# Mutations in an antibody Fv against a MenA-like protein

The target is the menaquinone via futalosine polyprenyltransferase (MenA-like protein), Nitrosopumilus/Caldivirga type, from Halieaceae.

Target sequence: MQRLLLVLTLAALAACNGREAVEVPLDQLVAQQAAYDGRTVVAVGTLRSHPDPQHYWIEDDGYNRVELAWADDLAPHLGRRLAVRGLFRYDPDEGRRIDVEYLALSP

Starting Fv, with heavy (HC) and light (LC) chains each numbered sequentially: VH: QVQLVQSGGGLVQPGGSLRVSCAASGFTLSKAYLDWVRQAPGKGFEWVGRSRSKKNRGTTEYAASVRGRFTISRHTSEDLLYLELNTVKTEDTAVYFCARVHKTNYDSFPYGFGLDIWGQGTMVTVSS VL: DIQMTQSPSSVSASVGDRVIITCRASQGIDYFLAWYQQKPGRAPRLLIYDALLLASGVPSRFSGRGSGTEFTLTINSLQPEDFATYYCQQKYMGEWTFGGGTKVEIK

Every structure and binding outcome described here is computed, not measured.

(1) The first mutant combines HC Y106->G and LC Y31->R. In the starting design, the HC Y106 backbone hydrogen-bonds to target R96, while LC Y31 lies against target Y63 and hydrogen-bonds to target E59 and R65. If these mutations are engineered into the Fv, the target is predicted to find it a tighter partner, and the mutant becomes the current lead. LC R31 forms a salt bridge with target E59, despite nearby target R48, and HC G106 pairs backbone to backbone with target R96. HC D107, S108 and Y111 also gain polar contacts, so glycine's flexibility may help the loop settle, although either mutation could account for the gain.

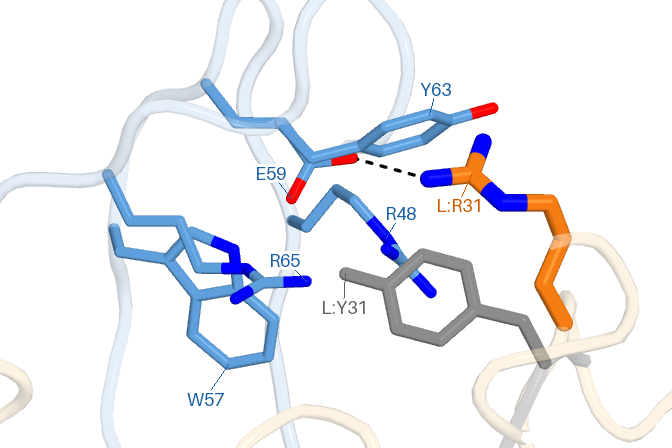
LC Y31->R, with the old side chain in gray, the new one in orange and target R48, W57, E59, Y63 and R65 in blue. Each close-up shows one of several predicted models, with close polar atoms joined by dashes; some don't hold up in repeat predictions, and the text doesn't count them.

(2) HC N105->T changes a residue that grazes target R96, and LC D30->N changes one that forms a salt bridge with target R48. Under these mutations, predicted binding is far worse than for the current lead. HC T105 makes a backbone hydrogen bond to target R96, but LC N30 has no lasting contact, and the bridge from HC D107 to target R65 disappears. Lost charge pairing is a likely cause.

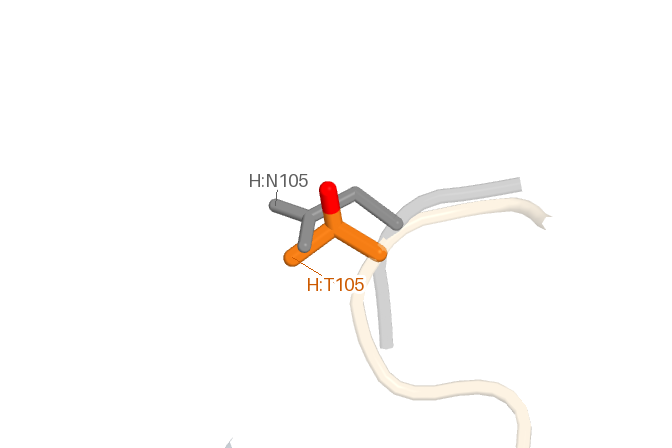
HC N105->T, with no target residue near enough to be drawn.

(3) LC F32->L and LC Y92->H alter two aromatic residues. The first rests against target R48, H50 and W57; the second meets target P51 and hydrogen-bonds through its backbone to target H50. With this pair, the modelled association seems to deteriorate sharply. LC L32 retains only target H50, and LC H92 merely skims target H50 and P51, suggesting that the original rings cover this patch better.

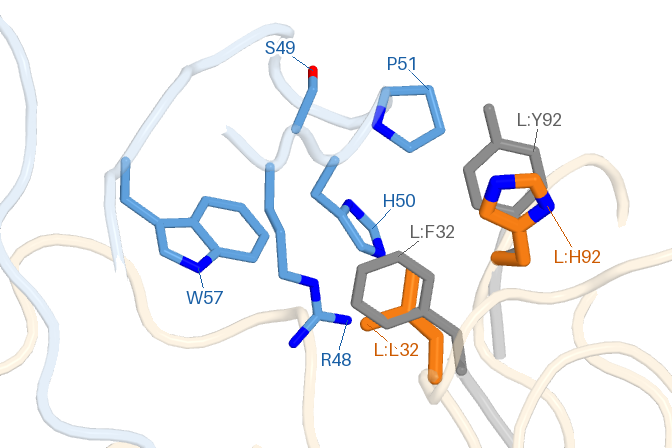
LC F32->L and LC Y92->H beside target R48, S49, H50, P51 and W57.

(4) LC F32->W enlarges the ring facing target R48, H50 and W57, and LC L52->W replaces a marginal contact with target Y63. With both built in, the target is expected to find the Fv a looser partner. LC W52 settles against target Y63, while LC W32 keeps target H50 and W57 but not R48. Phenylalanine may fit better than either leucine or tryptophan, though neither mutation is tested alone.

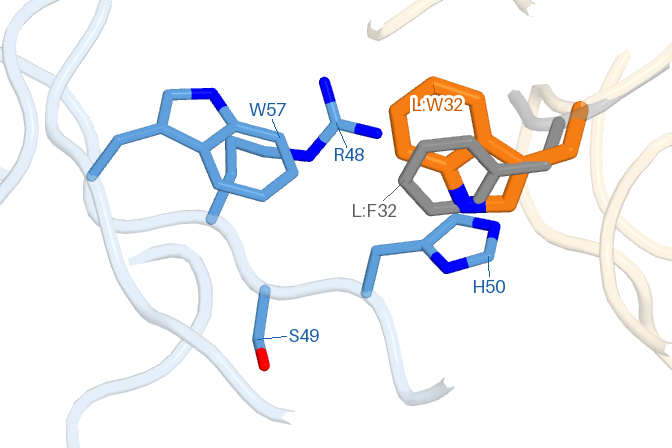
LC F32->W beside target R48, S49, H50 and W57.

(5) HC F109->P removes a ring touching target P53, H55 and E67, and LC L53->R puts a charge where leucine meets target Y63. Under these mutations, computed binding is worse. HC P109 keeps target P53 and H55 but loses E67, and HC Y111 shifts from target H55 and W57 toward D52 and P53. LC R53 still meets target Y63 but lies near target R65. Both loop rearrangement and repulsion may contribute.

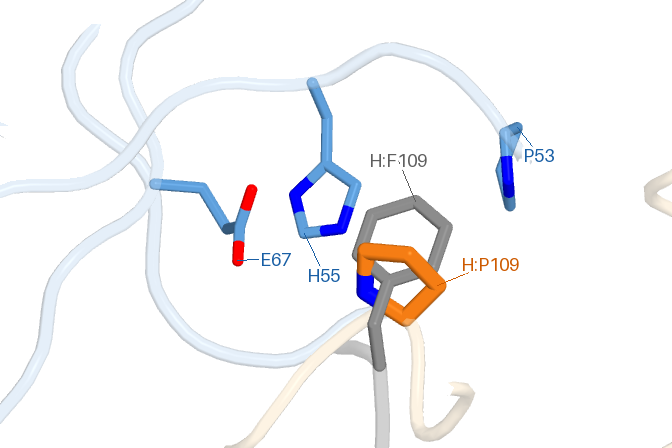
HC F109->P beside target P53, H55 and E67.

(6) HC F109->S removes the same ring, while LC R31->K replaces the arginine that pairs with target E59 and leans on target Y63. With these mutations, the predicted association seems to weaken. HC S109 hardly reaches the target, and neighbouring loop residues lose polar contacts. LC K31 hydrogen-bonds to target Y63 but forms no salt bridge, so positive charge alone appears insufficient there.

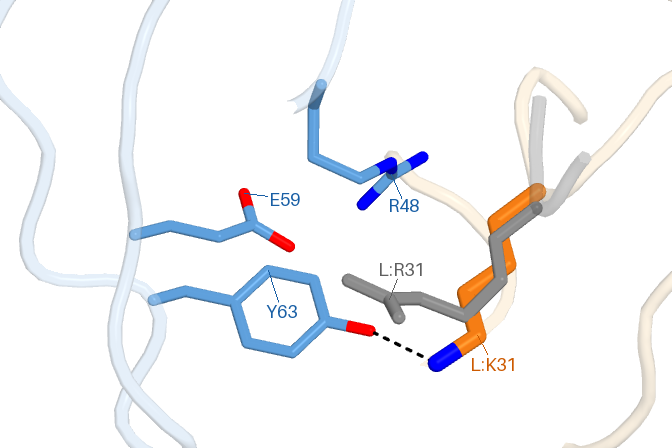
LC R31->K beside target R48, E59 and Y63.

(7) HC N105->E is paired with HC S108->A. The asparagine grazes target R96, and the serine touches target E67 and hydrogen-bonds to the backbone of target E94 and R96. If both are introduced, the target is predicted to find a tighter partner, and this mutant becomes the current lead. HC E105 still only brushes target R96, while HC A108 keeps target E67 without the hydrogen bonds, and HC F109 leaves target P53. The contacts do not explain the gain.

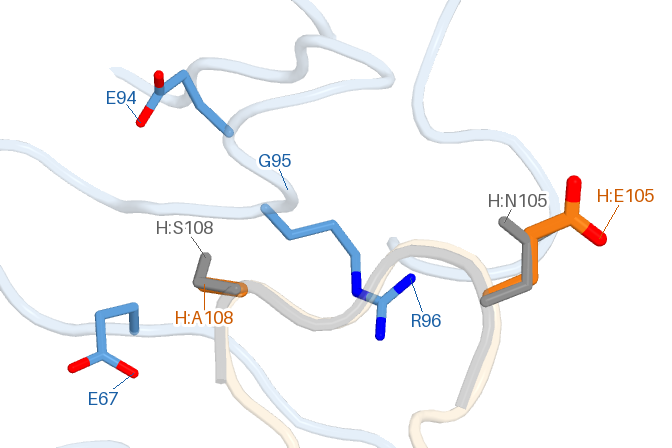
HC S108->A and HC N105->E beside target E67, E94, G95 and R96.

(8) HC K31->N replaces a lysine salt-bridged to target D93, and HC F109->Y adds a hydroxyl to the ring on target H55 and E67. Under this pair, modelled binding is worse. HC Y109 keeps those contacts and adds target P53, whereas HC N31 makes no stable contact. The missing salt bridge is the more evident explanation, but the hydroxyl could also carry a cost.

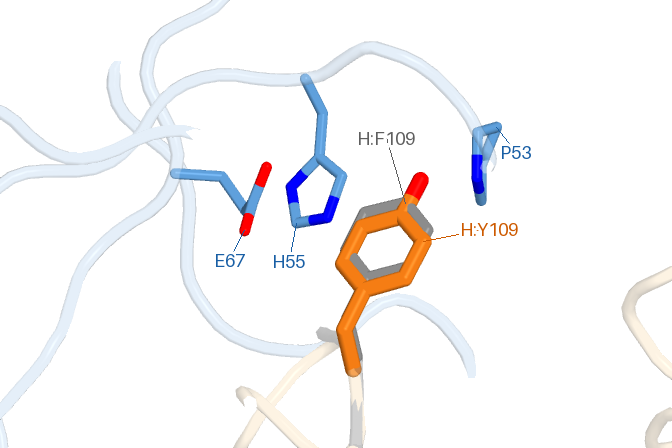
HC F109->Y beside target P53, H55 and E67.

(9) HC K55->R changes a residue lying against target D93, and LC L52->I changes one at the edge of target Y63. With these mutations, the computed association seems to hold, and the current lead is retained. HC R55 forms a salt bridge with target E94, and LC I52 sits more fully on target Y63. These added contacts apparently bring little net benefit.

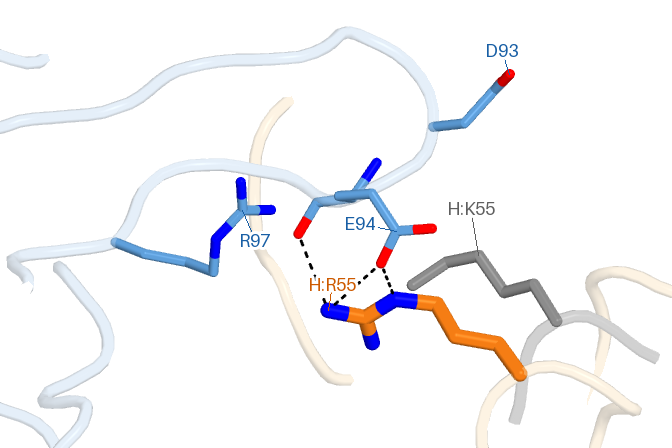
HC K55->R beside target D93, E94 and R97.

(10) HC Y111->N replaces a ring that contacts target H55, W57 and R65 and hydrogen-bonds to target E67; LC D30->Y replaces a salt-bridge partner of target R48. Once both are engineered in, the target is expected to find the Fv a looser partner. HC N111 hydrogen-bonds to target H55 and touches W57, but loses target R65 and E67. LC Y30 hydrogen-bonds to target R48 and E59. The new bonds probably do not repay the lost ring and charge pair.

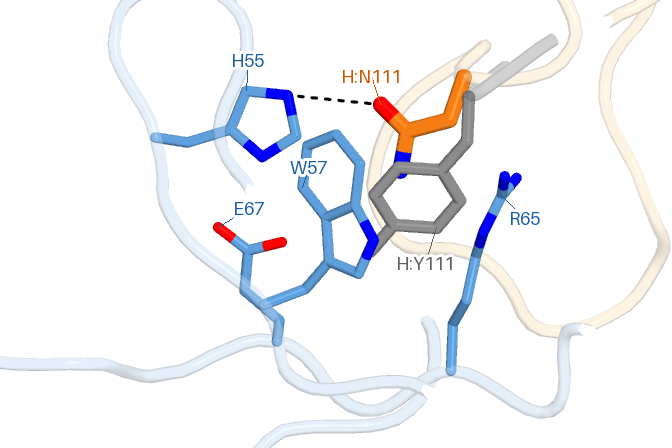
HC Y111->N beside target H55, W57, R65 and E67.

(11) HC Y111->W enlarges that same ring, and LC D50->E lengthens an acid that bridges target R48 and R65. Under these mutations, binding is predicted to be worse. HC W111 keeps target W57 and R65 but loses H55 and E67, and LC E50 pairs only with target R65. Exact shape and reach may matter at both sites, beyond aromaticity or charge.

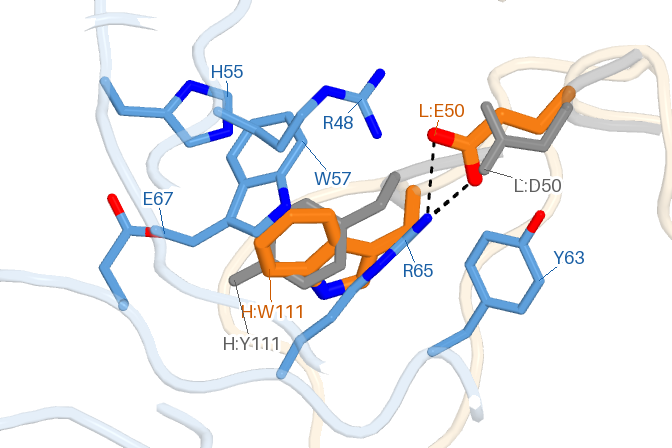
HC Y111->W and LC D50->E beside target R48, H55, W57, Y63, R65 and E67.

(12) HC K55->P and HC F113->L change residues resting on target D93 and H50, respectively. With this pair, the modelled association seems to improve, and the mutant becomes the current lead. HC P55 has no persistent target contact, and HC L113 stays on target H50. HC R52 now nestles against its salt-bridge partner, target D52, and hydrogen-bonds to that residue's backbone. Proline may stiffen CDR-H2 in a helpful shape, although its effect cannot be separated from that of leucine.

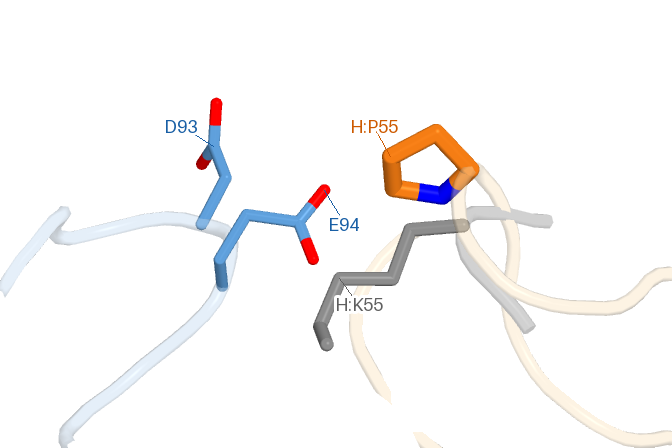
HC K55->P beside target D93 and E94.

(13) HC R52->K alters the arginine holding target D52, and HC G106->E adds a side chain where the backbone pairs with target R96. If these are introduced, the target is predicted to find a much looser partner. HC K52 scarcely reaches target D52. HC E106 keeps a hydrogen bond to target R96 but loses the backbone pairing, and HC A108 and L113 lose their packing. Lysine probably cannot reproduce arginine's broad bonding group, and glutamate may distort CDR-H3.

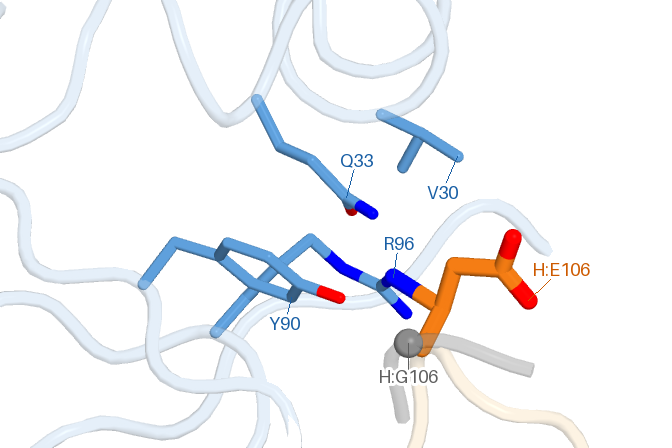
HC G106->E beside target V30, Q33, Y90 and R96.

(14) HC N56->Y changes a residue with no regular target contact, and HC Y111->S removes the ring engaging target H55, W57, R65 and E67. Under these mutations, computed binding is worse. HC Y56 only brushes target D93, while HC S111 contacts target H50, D52 and H55. HC R52 and G106 both lose hydrogen bonding, which suggests that the Fv sits differently without the ring.

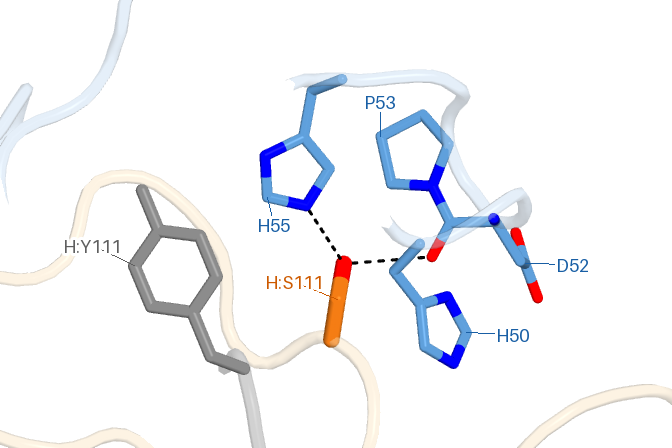
HC Y111->S beside target H50, D52, P53 and H55, with the old binder superimposed on the new pose.

(15) HC F109->Y modifies the ring on target H55 and E67, and HC Y111->G deletes the side chain spanning target H55, W57, R65 and E67. With both, the predicted association seems to deteriorate greatly. HC Y109 adds target P53, but HC G111 only skims target H50 and D52, and HC R52 and G106 again lose hydrogen bonding. Loss of the tyrosine's broad contact is the likely main cost.

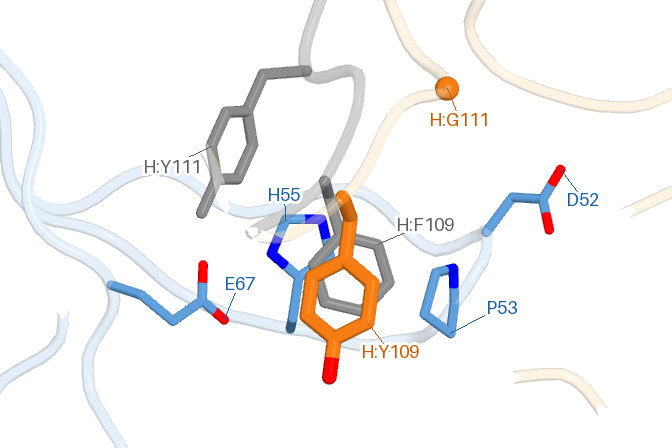
HC Y111->G and HC F109->Y beside target D52, P53, H55 and E67, with the old binder superimposed on the new pose.

(16) HC D107->W replaces an acid salt-bridged to target R96, and HC F109->H makes the ring on target H55 and E67 more polar. With these built in, the target is expected to find the Fv a far looser partner. HC W107 lies against target R65 instead, HC H109 keeps only target H55, and contacts from HC R52 and G106 thin out. The lost charge and added bulk may together unseat the loop.

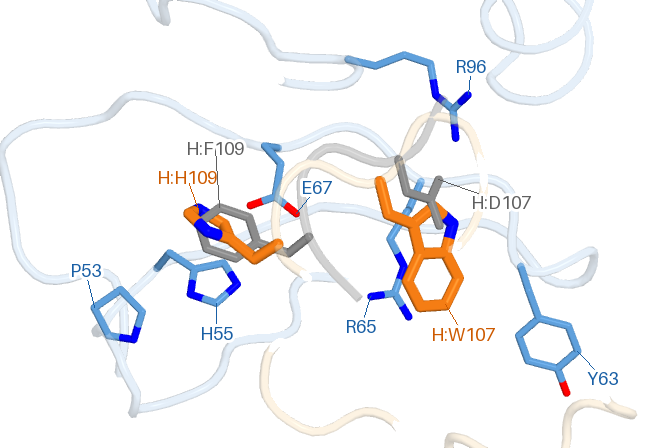
HC F109->H and HC D107->W beside target P53, H55, Y63, R65, E67 and R96.

(17) HC G106->D and HC G112->E put acids in place of glycines, the first paired with the backbone of target R96 and the second grazing target R65. Under these mutations, modelled binding is far worse. HC D106 touches target V30 and still hydrogen-bonds to target R96, but the backbone pairing is gone. HC E112 hardly meets target H50, and HC A108 and L113 lose their packing. The loop probably depends on glycine's small size or flexibility at one or both sites.

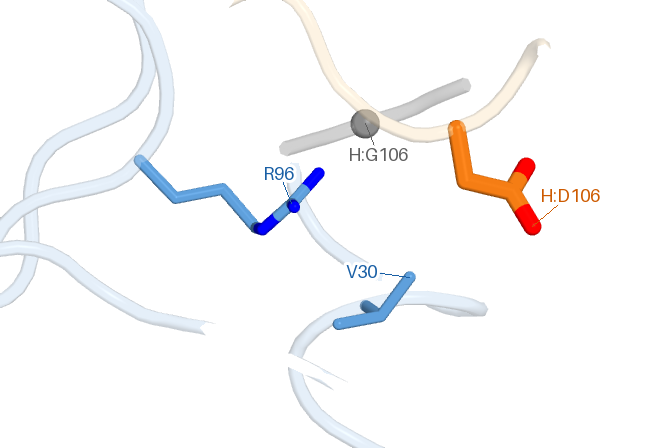
HC G106->D beside target V30 and R96, with the old binder superimposed on the new pose.

The best design is mutant 12, which carries HC K55->P, N105->E, Y106->G, S108->A and F113->L together with LC Y31->R. Its interface is modelled with confidence, and it is predicted to bind far better than the starting Fv.

Final sequence: VH: QVQLVQSGGGLVQPGGSLRVSCAASGFTLSKAYLDWVRQAPGKGFEWVGRSRSKPNRGTTEYAASVRGRFTISRHTSEDLLYLELNTVKTEDTAVYFCARVHKTEGDAFPYGLGLDIWGQGTMVTVSS VL: DIQMTQSPSSVSASVGDRVIITCRASQGIDRFLAWYQQKPGRAPRLLIYDALLLASGVPSRFSGRGSGTEFTLTINSLQPEDFATYYCQQKYMGEWTFGGGTKVEIK

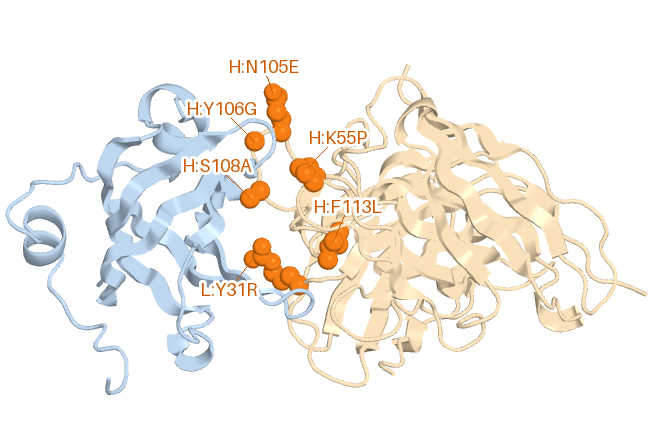
The final complex, with the target in pale blue, the binder in pale orange and side chains that differ from the start as orange spheres.

Because the mutations come in pairs, preferences at single positions remain inferences. In CDR-H3, the predictions favor glycine at HC 106 for backbone pairing with target R96, and aspartate at HC 107 for that arginine's charge. They favor phenylalanine at HC 109 and tyrosine at HC 111 over the target surface formed by H55, W57, R65 and E67, with alanine accommodated at HC 108. Around target H50 and P51, they favor packing by LC F32, LC Y92 and a hydrophobic residue such as leucine at HC 113.

The predictions also favor matched charges around this core: HC R52 with target D52, HC K31 with target D93, LC R31 with target E59, LC D30 with target R48, and LC D50 with target R48 and R65. HC 55 needs no direct contact and accepts proline. They disfavor neutralizing those salt bridges, exchanging the binder's bridging arginines for lysine, resizing the rings at HC 109, HC 111 or LC 32, and replacing HC G106 and G112 with acids.